Testing Edits to a Nanobody Against a MoaD/ThiS Family Protein

The target is a MoaD/ThiS family protein from Gammaproteobacteria.

Target sequence: MALVIFSSELQKFTGEERVEVSASTYRQLVDGILKRYPDMPPEEITEKAVSIDGMIIQDPLLDPVDENSEVHFLDRISGG

Starting nanobody, numbered straight along the chain: EVQLVESGGGLVQAGGSLRLSCVASGITIADHIMAWYRQPPGNERDWVATILEDGTNYADSVKGRFTVSRDNAKNTLYLQMNSLEPEDTATYYCWDFESGIWGQGTLVTVSS

The two are predicted to dock like this:
């Protein structure tokens, strides 16, 4: 399962810093997150920067995610 | 090429019902993450409901009153809105997560 690490802003919806999600693509990863946290608007995810295995991905839509991947959601503006 | 077109908006009395449609072209939406948003006059766009491959999520303000669904044969997303309140007055937009495309919106006005 991929390890997902949530930004501080996303933790307001998740209540936890990290979770494991079964997915083979970013879309499936997002589907799993939204199923787990049903009060989360999908825009909260799309507004975040995303890092997959240490690489910032600008358009991750169908990027592969595997069972050892580490996916970080990062708040985009942190000091203006 | 990819296009989402909303329809079904209009003027309705409080307590009434409407069904909105969002017809997709240029993509097949059967397994997409899609959502309905709404923009009340003079306010920011707010999330309303999400449809997943297998599941649906709703904002607290619409739970129990609105139902999102999808008809794969017609490549169409629906929002059934029941027990409408004046606070539901907004332009309603459908959104496809995968393409990032928004529709042009359909206006719903709920009068008291």

The structures and the binding outcomes below are all computed, and only experiments could confirm them.

Is Ile33→Tyr/Asn57→Leu, one edit in CDR1 and one in CDR2, predicted to let the binder engage the target more strongly?

Result: No, far less strongly by prediction, so the parent sequence (the best design so far) stays as it is. In the parent, binder Ile33 rests against the target's Val30, Asp31 and Leu34, while the Asn57 side chain hydrogen-bonds to the backbone of target Leu34 and touches Pro38. With both edits, the model gives no trustworthy placement of the binder. Leucine cannot make asparagine's side-chain hydrogen bond, which may contribute, but the pair doesn't show which edit does the harm.

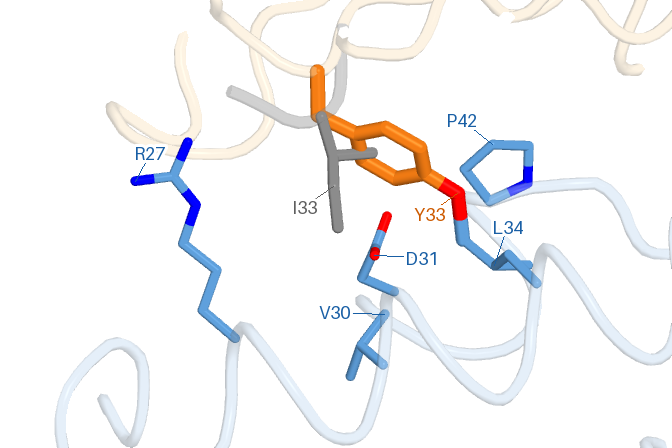
Close-up of Ile33→Tyr with target Arg27, Val30, Asp31, Leu34 and Pro42; the old side chain is gray, the new one orange and the target's residues blue. Here and below, any dashes link polar atoms that lie close in one sampled model; only those that persist from model to model count as bonds in the text.

Is binding predicted to be better after Thr50→Asp, in CDR2, or not?

Result: Not. It's worse by prediction, and the edit is dropped. Binder Thr50 only grazes the target's Leu34 and Pro42, whereas Asp50 sits more fully against Pro42. More contact does not mean a better design here. A likely reason is that a charged side chain gains little from a nonpolar proline.

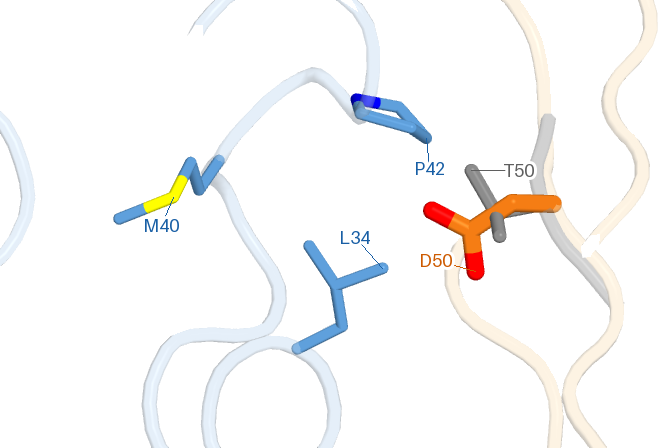
Close-up of Thr50→Asp with target Leu34, Met40 and Pro42.

I'm curious, and would appreciate your insight, about whether Thr50→Ser/Phe97→Asn, in CDR2 and CDR3, is predicted to leave the target bound more firmly than the parent sequence does.

Result: No, less firmly by prediction; the parent sequence is unchanged. Binder Phe97 lies against the target's Tyr26, Val30, Thr46 and Leu61, but Asn97 keeps only Thr46. Ser50 gains contact with Pro42, and elsewhere binder Tyr37 loses its side-chain hydrogen bond to the backbone of Glu43. The small, polar asparagine probably fills this largely nonpolar site poorly, though the round doesn't separate the two edits.

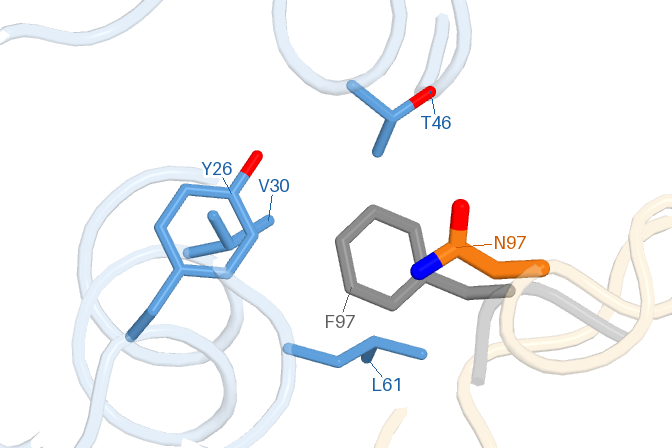
Close-up of Phe97→Asn with target Tyr26, Val30, Thr46 and Leu61.

Is Thr50→Asn/Phe97→Met, at the same two positions, predicted to let the binder engage the target more strongly?

Result: No, less strongly by prediction, and neither edit is kept. Met97 is nonpolar like phenylalanine, yet in this model it too touches only Thr46. Asn50 rests on Pro42, and the backbone of binder Asp54 gains a hydrogen bond to target Lys35. Those gains don't make up the difference. The lost contacts around position 97 are a plausible cause, but Asn50 may share the blame.

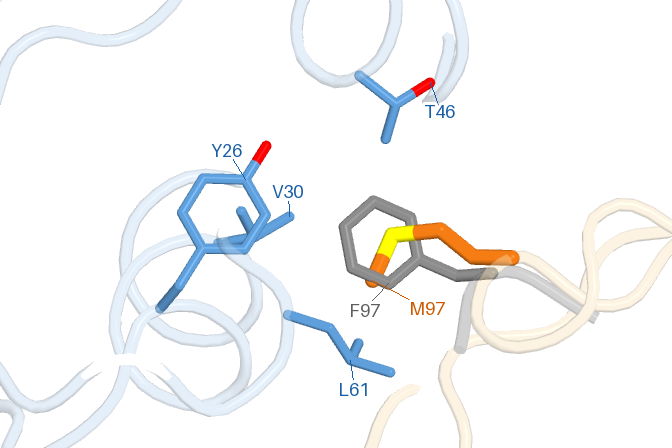
Close-up of Phe97→Met with target Tyr26, Val30, Thr46 and Leu61.

Is binding predicted to be better after Asp31→Asn, in CDR1, or not?

Result: Not better; about unchanged by prediction, so the edit isn't carried forward. The backbone of binder Asp31 hydrogen-bonds to target Arg27, and Asn31 merely brushes that arginine. The edit also removes a negative charge near a positive one. That neither change moves the ranking suggests this residue contributes little.

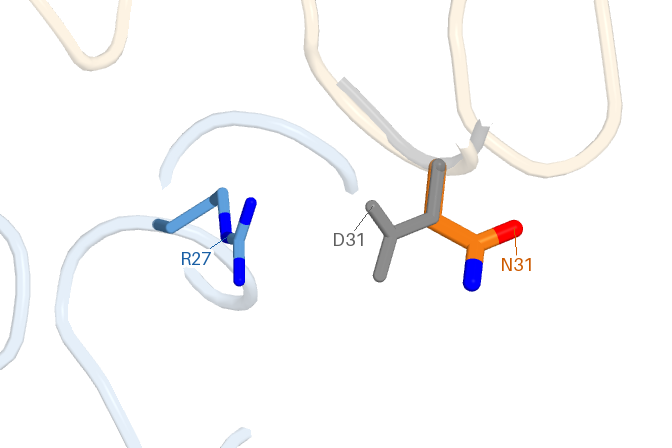
Close-up of Asp31→Asn with target Arg27.

I'm curious, and would appreciate your insight, about whether Glu98→Asp, in CDR3, is predicted to leave the target bound more firmly than the parent sequence does.

Result: Yes, more firmly by prediction, and Asp98 joins the parent sequence. Glu98 forms a salt bridge with target Arg27 and lies against Leu61. Asp98 keeps both and also rests against Arg27. Nearby, binder Thr50 now settles on Pro42 and Leu52 touches the target's Asp31. The shorter acid keeps the charge pairing and perhaps fits more closely.

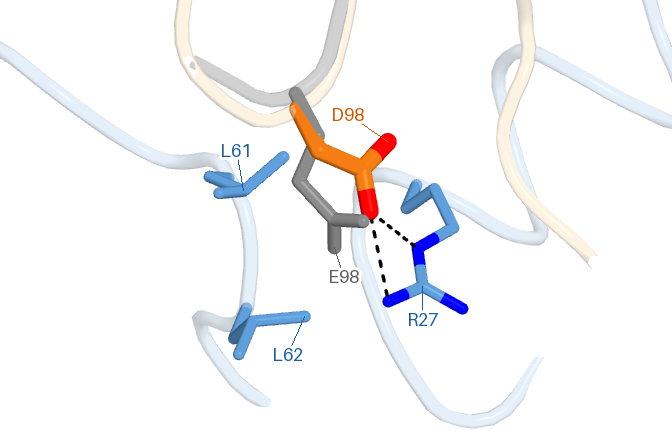
Close-up of Glu98→Asp with target Arg27, Leu61 and Leu62.

Is Asn57→Lys/Asp98→Ser, in CDR2 and CDR3, predicted to let the binder engage the target more strongly?

Result: No, far less strongly by prediction, and the parent sequence stands. Asn57 gives up its bond to the Leu34 backbone and its contact with Pro38; Asp98 gives up its salt bridge with Arg27. The variant has no reliable modelled position to replace them. Serine carries no charge to pair with the arginine, which is one likely cost, but the edits can't be judged separately.

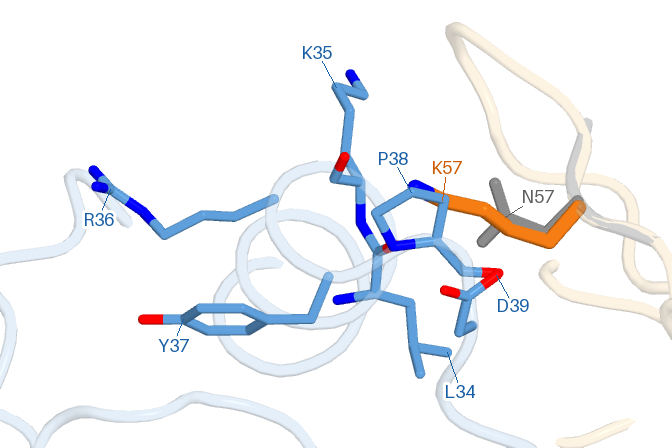
Close-up of Asn57→Lys, the variant laid onto the earlier design's pose, with target Leu34, Lys35, Arg36, Tyr37, Pro38 and Asp39.

Is binding predicted to be better after His32→Lys/Gly100→Val, in CDR1 and CDR3, or not?

Result: Better, yes, by prediction, and both edits are carried forward. Lys32 rests against target Arg27, which His32 only grazed, although this brings two positive charges close together. Val100 touches Thr46, where Gly100 made no steady contact. Binder Trp95 and Trp102 now reach Glu43 and Phe97 reaches Ile45, while binder Asp31 loses a salt bridge with Arg27 and Tyr37 loses a hydrogen bond to Glu43. Valine's added nonpolar surface may help, but the round credits neither edit alone.

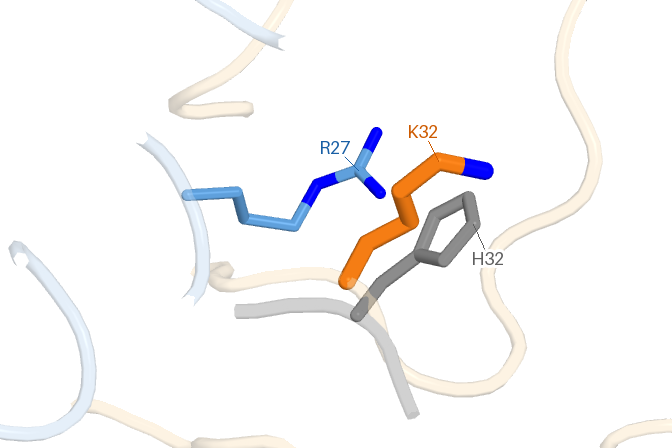
Close-up of His32→Lys with target Arg27.

I'm curious, and would appreciate your insight, about whether Ala35→Val/Asn57→Asp, in CDR1 and CDR2, is predicted to leave the target bound more firmly than the parent sequence does.

Result: No, far less firmly by prediction; both edits are discarded. Ala35 does little in the parent beyond approaching Pro42, while Asn57 holds the Leu34 backbone and touches Pro38. The edited binder can't be placed with confidence. Aspartate is close to asparagine in size but adds a negative charge, which may be unwelcome here, though Val35 could also play a part.

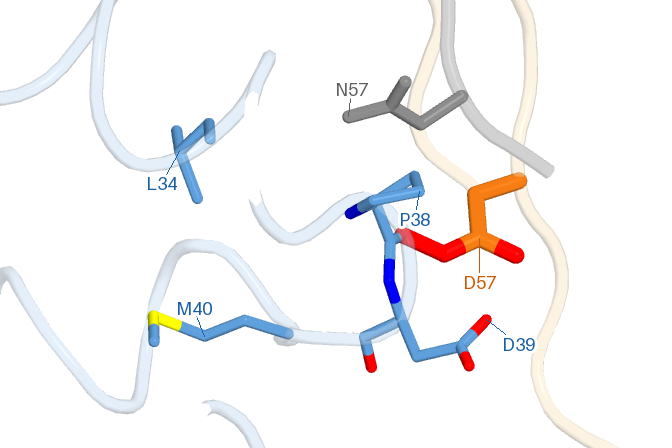
Close-up of Asn57→Asp with target Leu34, Pro38, Asp39 and Met40.

Is Glu53→Ile/Phe97→Met, in CDR2 and CDR3, predicted to let the binder engage the target more strongly?

Result: No, about as strongly by prediction, so the parent sequence remains. Glu53 places its negative charge near the target's Asp31. Ile53 removes that clash, rests against Arg27 and Asp31, and keeps the backbone hydrogen bond to Asp31. Met97 holds Tyr26, Val30 and Thr46 and adds Arg27, but loses Ile45 and Leu61. Binder Ile33 also loses Leu34, and Val100 loses Thr46. A gain at 53 may be offsetting a loss at 97, but the pair can't prove it.

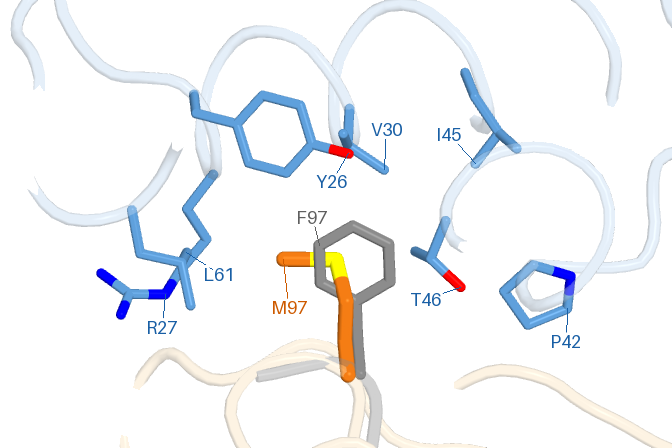
Close-up of Phe97→Met with target Tyr26, Arg27, Val30, Pro42, Ile45, Thr46 and Leu61.

Is binding predicted to be better after Asp31→Gly/Glu53→Leu, in CDR1 and CDR2, or not?

Result: Better, yes, by prediction, and both edits enter the parent sequence. Leu53 lies against the target's Arg27, Gln28 and Asp31 and keeps the backbone hydrogen bond to Asp31. Gly31 only skims Arg27, where binder Asp31 had no steady contact, and Ile33 now reaches Arg27 too. Replacing an acid that faces an acid with a nonpolar side chain is a reasonable explanation, though Gly31 may also contribute.

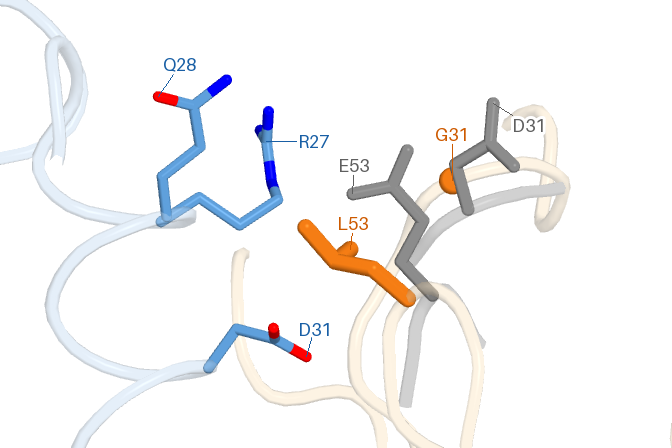
Close-up of Glu53→Leu and Asp31→Gly with target Arg27, Gln28 and Asp31.

I'm curious, and would appreciate your insight, about whether Ala30→Ser, in CDR1, is predicted to leave the target bound more firmly than the parent sequence does.

Result: No, about as firmly by prediction, and the edit isn't adopted. Neither Ala30 nor Ser30 makes steady contact with the target, so a small change in polarity has little to act on.

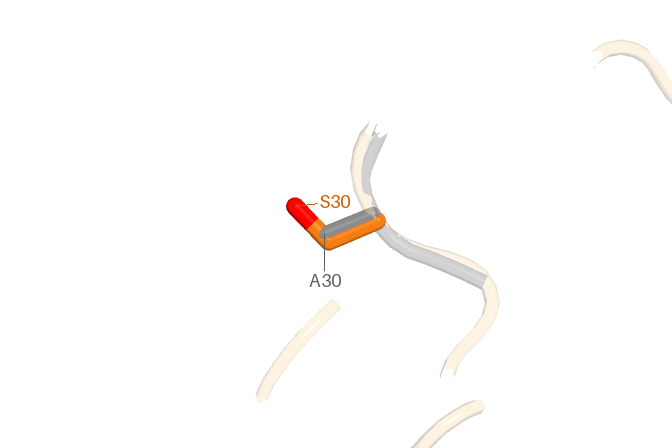
Close-up of Ala30→Ser, with no target residue close enough to be drawn.

Is Asn57→Trp, in CDR2, predicted to let the binder engage the target more strongly?

Result: No, far less strongly by prediction, and Asn57 stays. The whole binder is modelled in a different position, with Trp57 against the target's Asp53, Gly54, Glu70 and His72 instead of Leu34 and Pro38. This time the edit stands alone, so the drop belongs to it. Tryptophan is probably too bulky for asparagine's place.

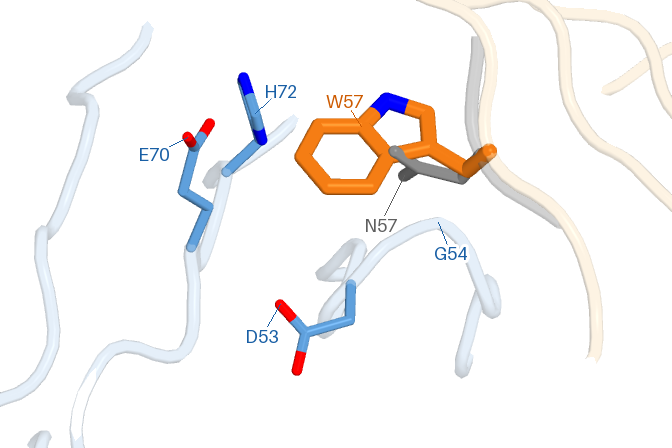
Close-up of Asn57→Trp, the old binder laid onto the new pose, with target Asp53, Gly54, Glu70 and His72.

Is binding predicted to be better after Asp54→His/Phe97→Asn, in CDR2 and CDR3, or not?

Result: Not. It's far worse by prediction, and the parent sequence holds. Binder Asp54 forms a salt bridge with target Lys35, despite sitting near the like-charged Asp31, and Phe97 covers Tyr26, Val30, Ile45 and Thr46. The variant's placement is too uncertain to show what replaces them. Histidine lacks aspartate's negative charge, a likely loss beside lysine, but the edits remain entangled.

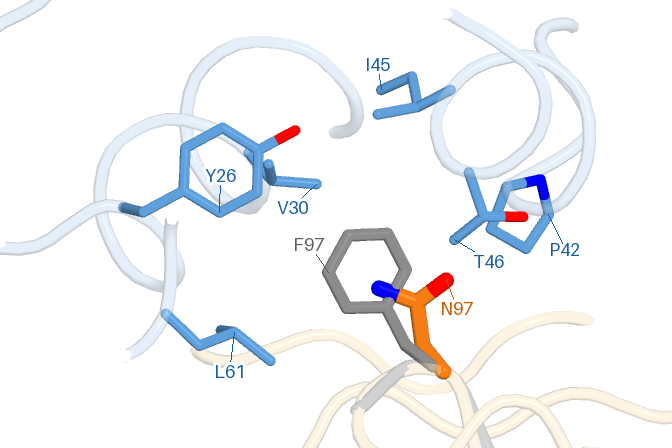
Close-up of Phe97→Asn, the variant laid onto the earlier design's pose, with target Tyr26, Val30, Pro42, Ile45, Thr46 and Leu61.

I'm curious, and would appreciate your insight, about whether Lys32→Asp/Trp95→Ala, in CDR1 and CDR3, is predicted to leave the target bound more firmly than the parent sequence does.

Result: No, far less firmly by prediction, so neither edit survives. Asp32 gains a salt bridge with Arg27, but Ala95 makes no steady contact where Trp95 covered Pro42, Glu43 and Thr46. Binder Ile33 also loses Arg27 and Leu34. The new charge pair evidently doesn't compensate. Losing tryptophan's large aromatic surface is the likelier cost, although the two edits aren't tested apart.

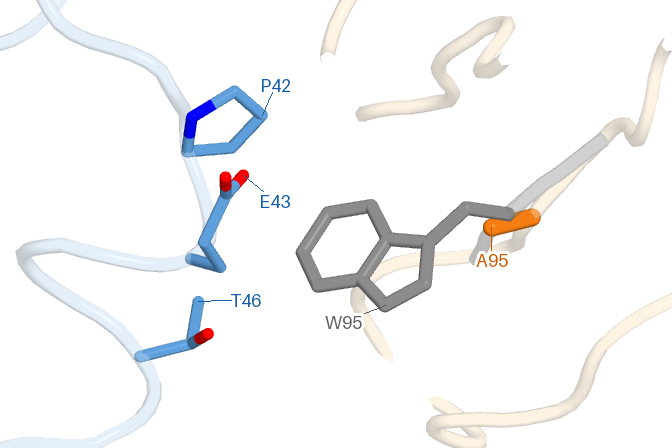
Close-up of Trp95→Ala with target Pro42, Glu43 and Thr46.

Is Lys32→Gly, in CDR1, predicted to let the binder engage the target more strongly?

Result: No, less strongly by prediction, and Lys32 is retained. Lys32 rests against Arg27; Gly32 has no side chain to do so. Ile33 and Leu53 also lose Arg27, and Leu53 loses Gln28. As a single edit, this suggests that the lysine's contact is useful despite the matching charges.

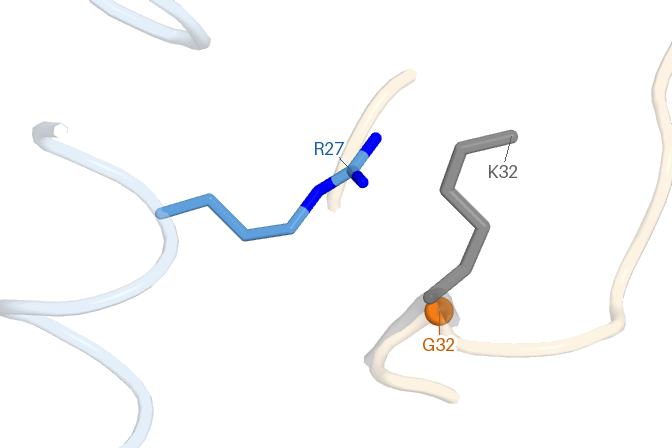
Close-up of Lys32→Gly with target Arg27.

Is binding predicted to be better after Thr50→Tyr/Phe97→Leu, in CDR2 and CDR3, or not?

Result: Not. It's far worse by prediction, and both edits are set aside. Tyr50 looks attractive by contacts alone: it touches Leu34 and Pro42, and its side chain hydrogen-bonds to the backbone of Pro38. Leu97 keeps Tyr26, Val30 and Thr46 but loses Ile45. Meanwhile Ile33 loses Leu34, Trp47 loses Asp39 and Trp95 loses Glu43. The bulkier Tyr50 may disturb its neighbors, but Leu97 could be responsible as well.

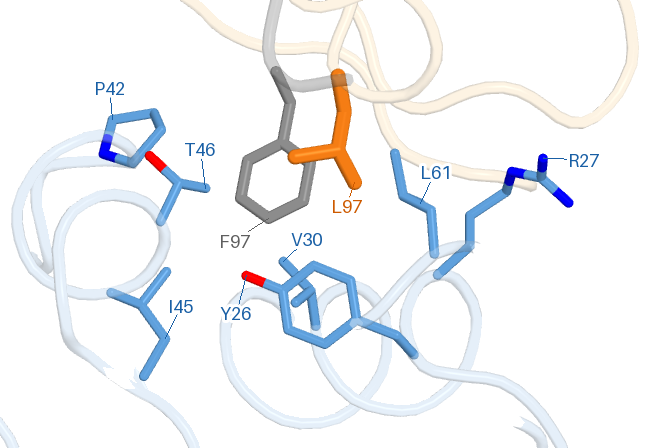
Close-up of Phe97→Leu with target Tyr26, Arg27, Val30, Pro42, Ile45, Thr46 and Leu61.

I'm curious, and would appreciate your insight, about whether Phe97→Val, in CDR3, is predicted to leave the target bound more firmly than the parent sequence does.

Result: No, far less firmly by prediction, and Phe97 stays. Val97 keeps Thr46 but loses Tyr26, Val30 and Ile45, and both Trp95 and Val100 lose Thr46. Here the edit is alone, so the drop is its own. Valine is nonpolar but smaller and not aromatic, so it probably leaves much of the site uncovered.

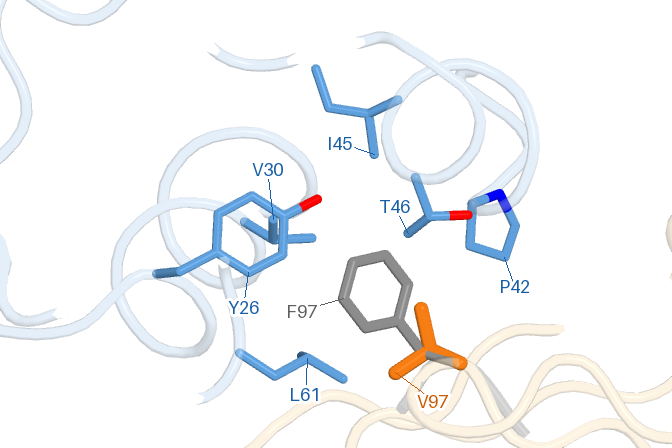
Close-up of Phe97→Val with target Tyr26, Val30, Pro42, Ile45, Thr46 and Leu61.

The best design overall is the parent sequence as it now stands, with Gly31, Lys32, Leu53, Asp98 and Val100. It is predicted to bind far better than the starting nanobody.

Final sequence: EVQLVESGGGLVQAGGSLRLSCVASGITIAGKIMAWYRQPPGNERDWVATILLDGTNYADSVKGRFTVSRDNAKNTLYLQMNSLEPEDTATYYCWDFDSVIWGQGTLVTVSS

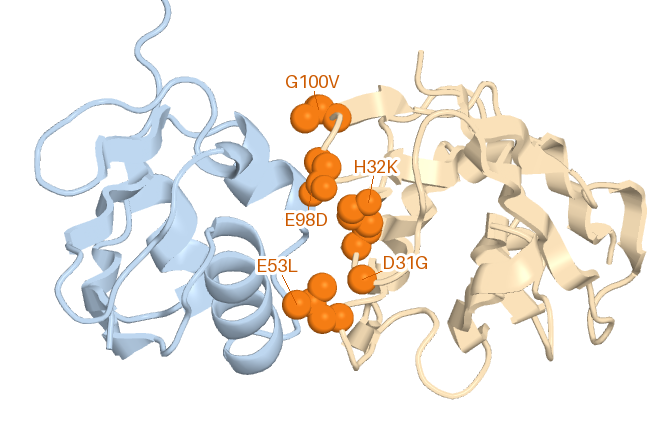
The whole final complex, with the target pale blue, the binder pale orange and the side chains that differ from the start shown as orange spheres.

What does this target want from a binder? The predictions favor a large aromatic side chain at 97, set against the target's Tyr26, Val30, Ile45 and Thr46. Valine alone is costly there, and no replacement improves the design, although methionine paired with Ile53 holds level. Trp95 probably matters too, but its loss is tested only alongside another edit.

At 57, the predictions favor asparagine, small, polar and uncharged, which bonds to the Leu34 backbone. Every round that changes it falls far behind, and tryptophan does so alone. Near target Arg27, an acid at 98 suits the site, with aspartate preferred to glutamate. Lysine at 32 is better than glycine, while position 31 tolerates the loss of its charge.

At 53, facing the target's Asp31, a nonpolar side chain appears preferable to glutamate, though leucine's gain comes together with Gly31. Asp54 is best kept for its salt bridge with Lys35, on evidence that is also shared with another edit. Threonine at 50 is the safest choice: aspartate is worse alone, and serine, asparagine and tyrosine all appear in losing pairs. Val100 belongs to a winning pair, so its own share is unknown.

The main things to avoid are shrinking the aromatic at 97, replacing Asn57, and judging an edit by its new contacts alone.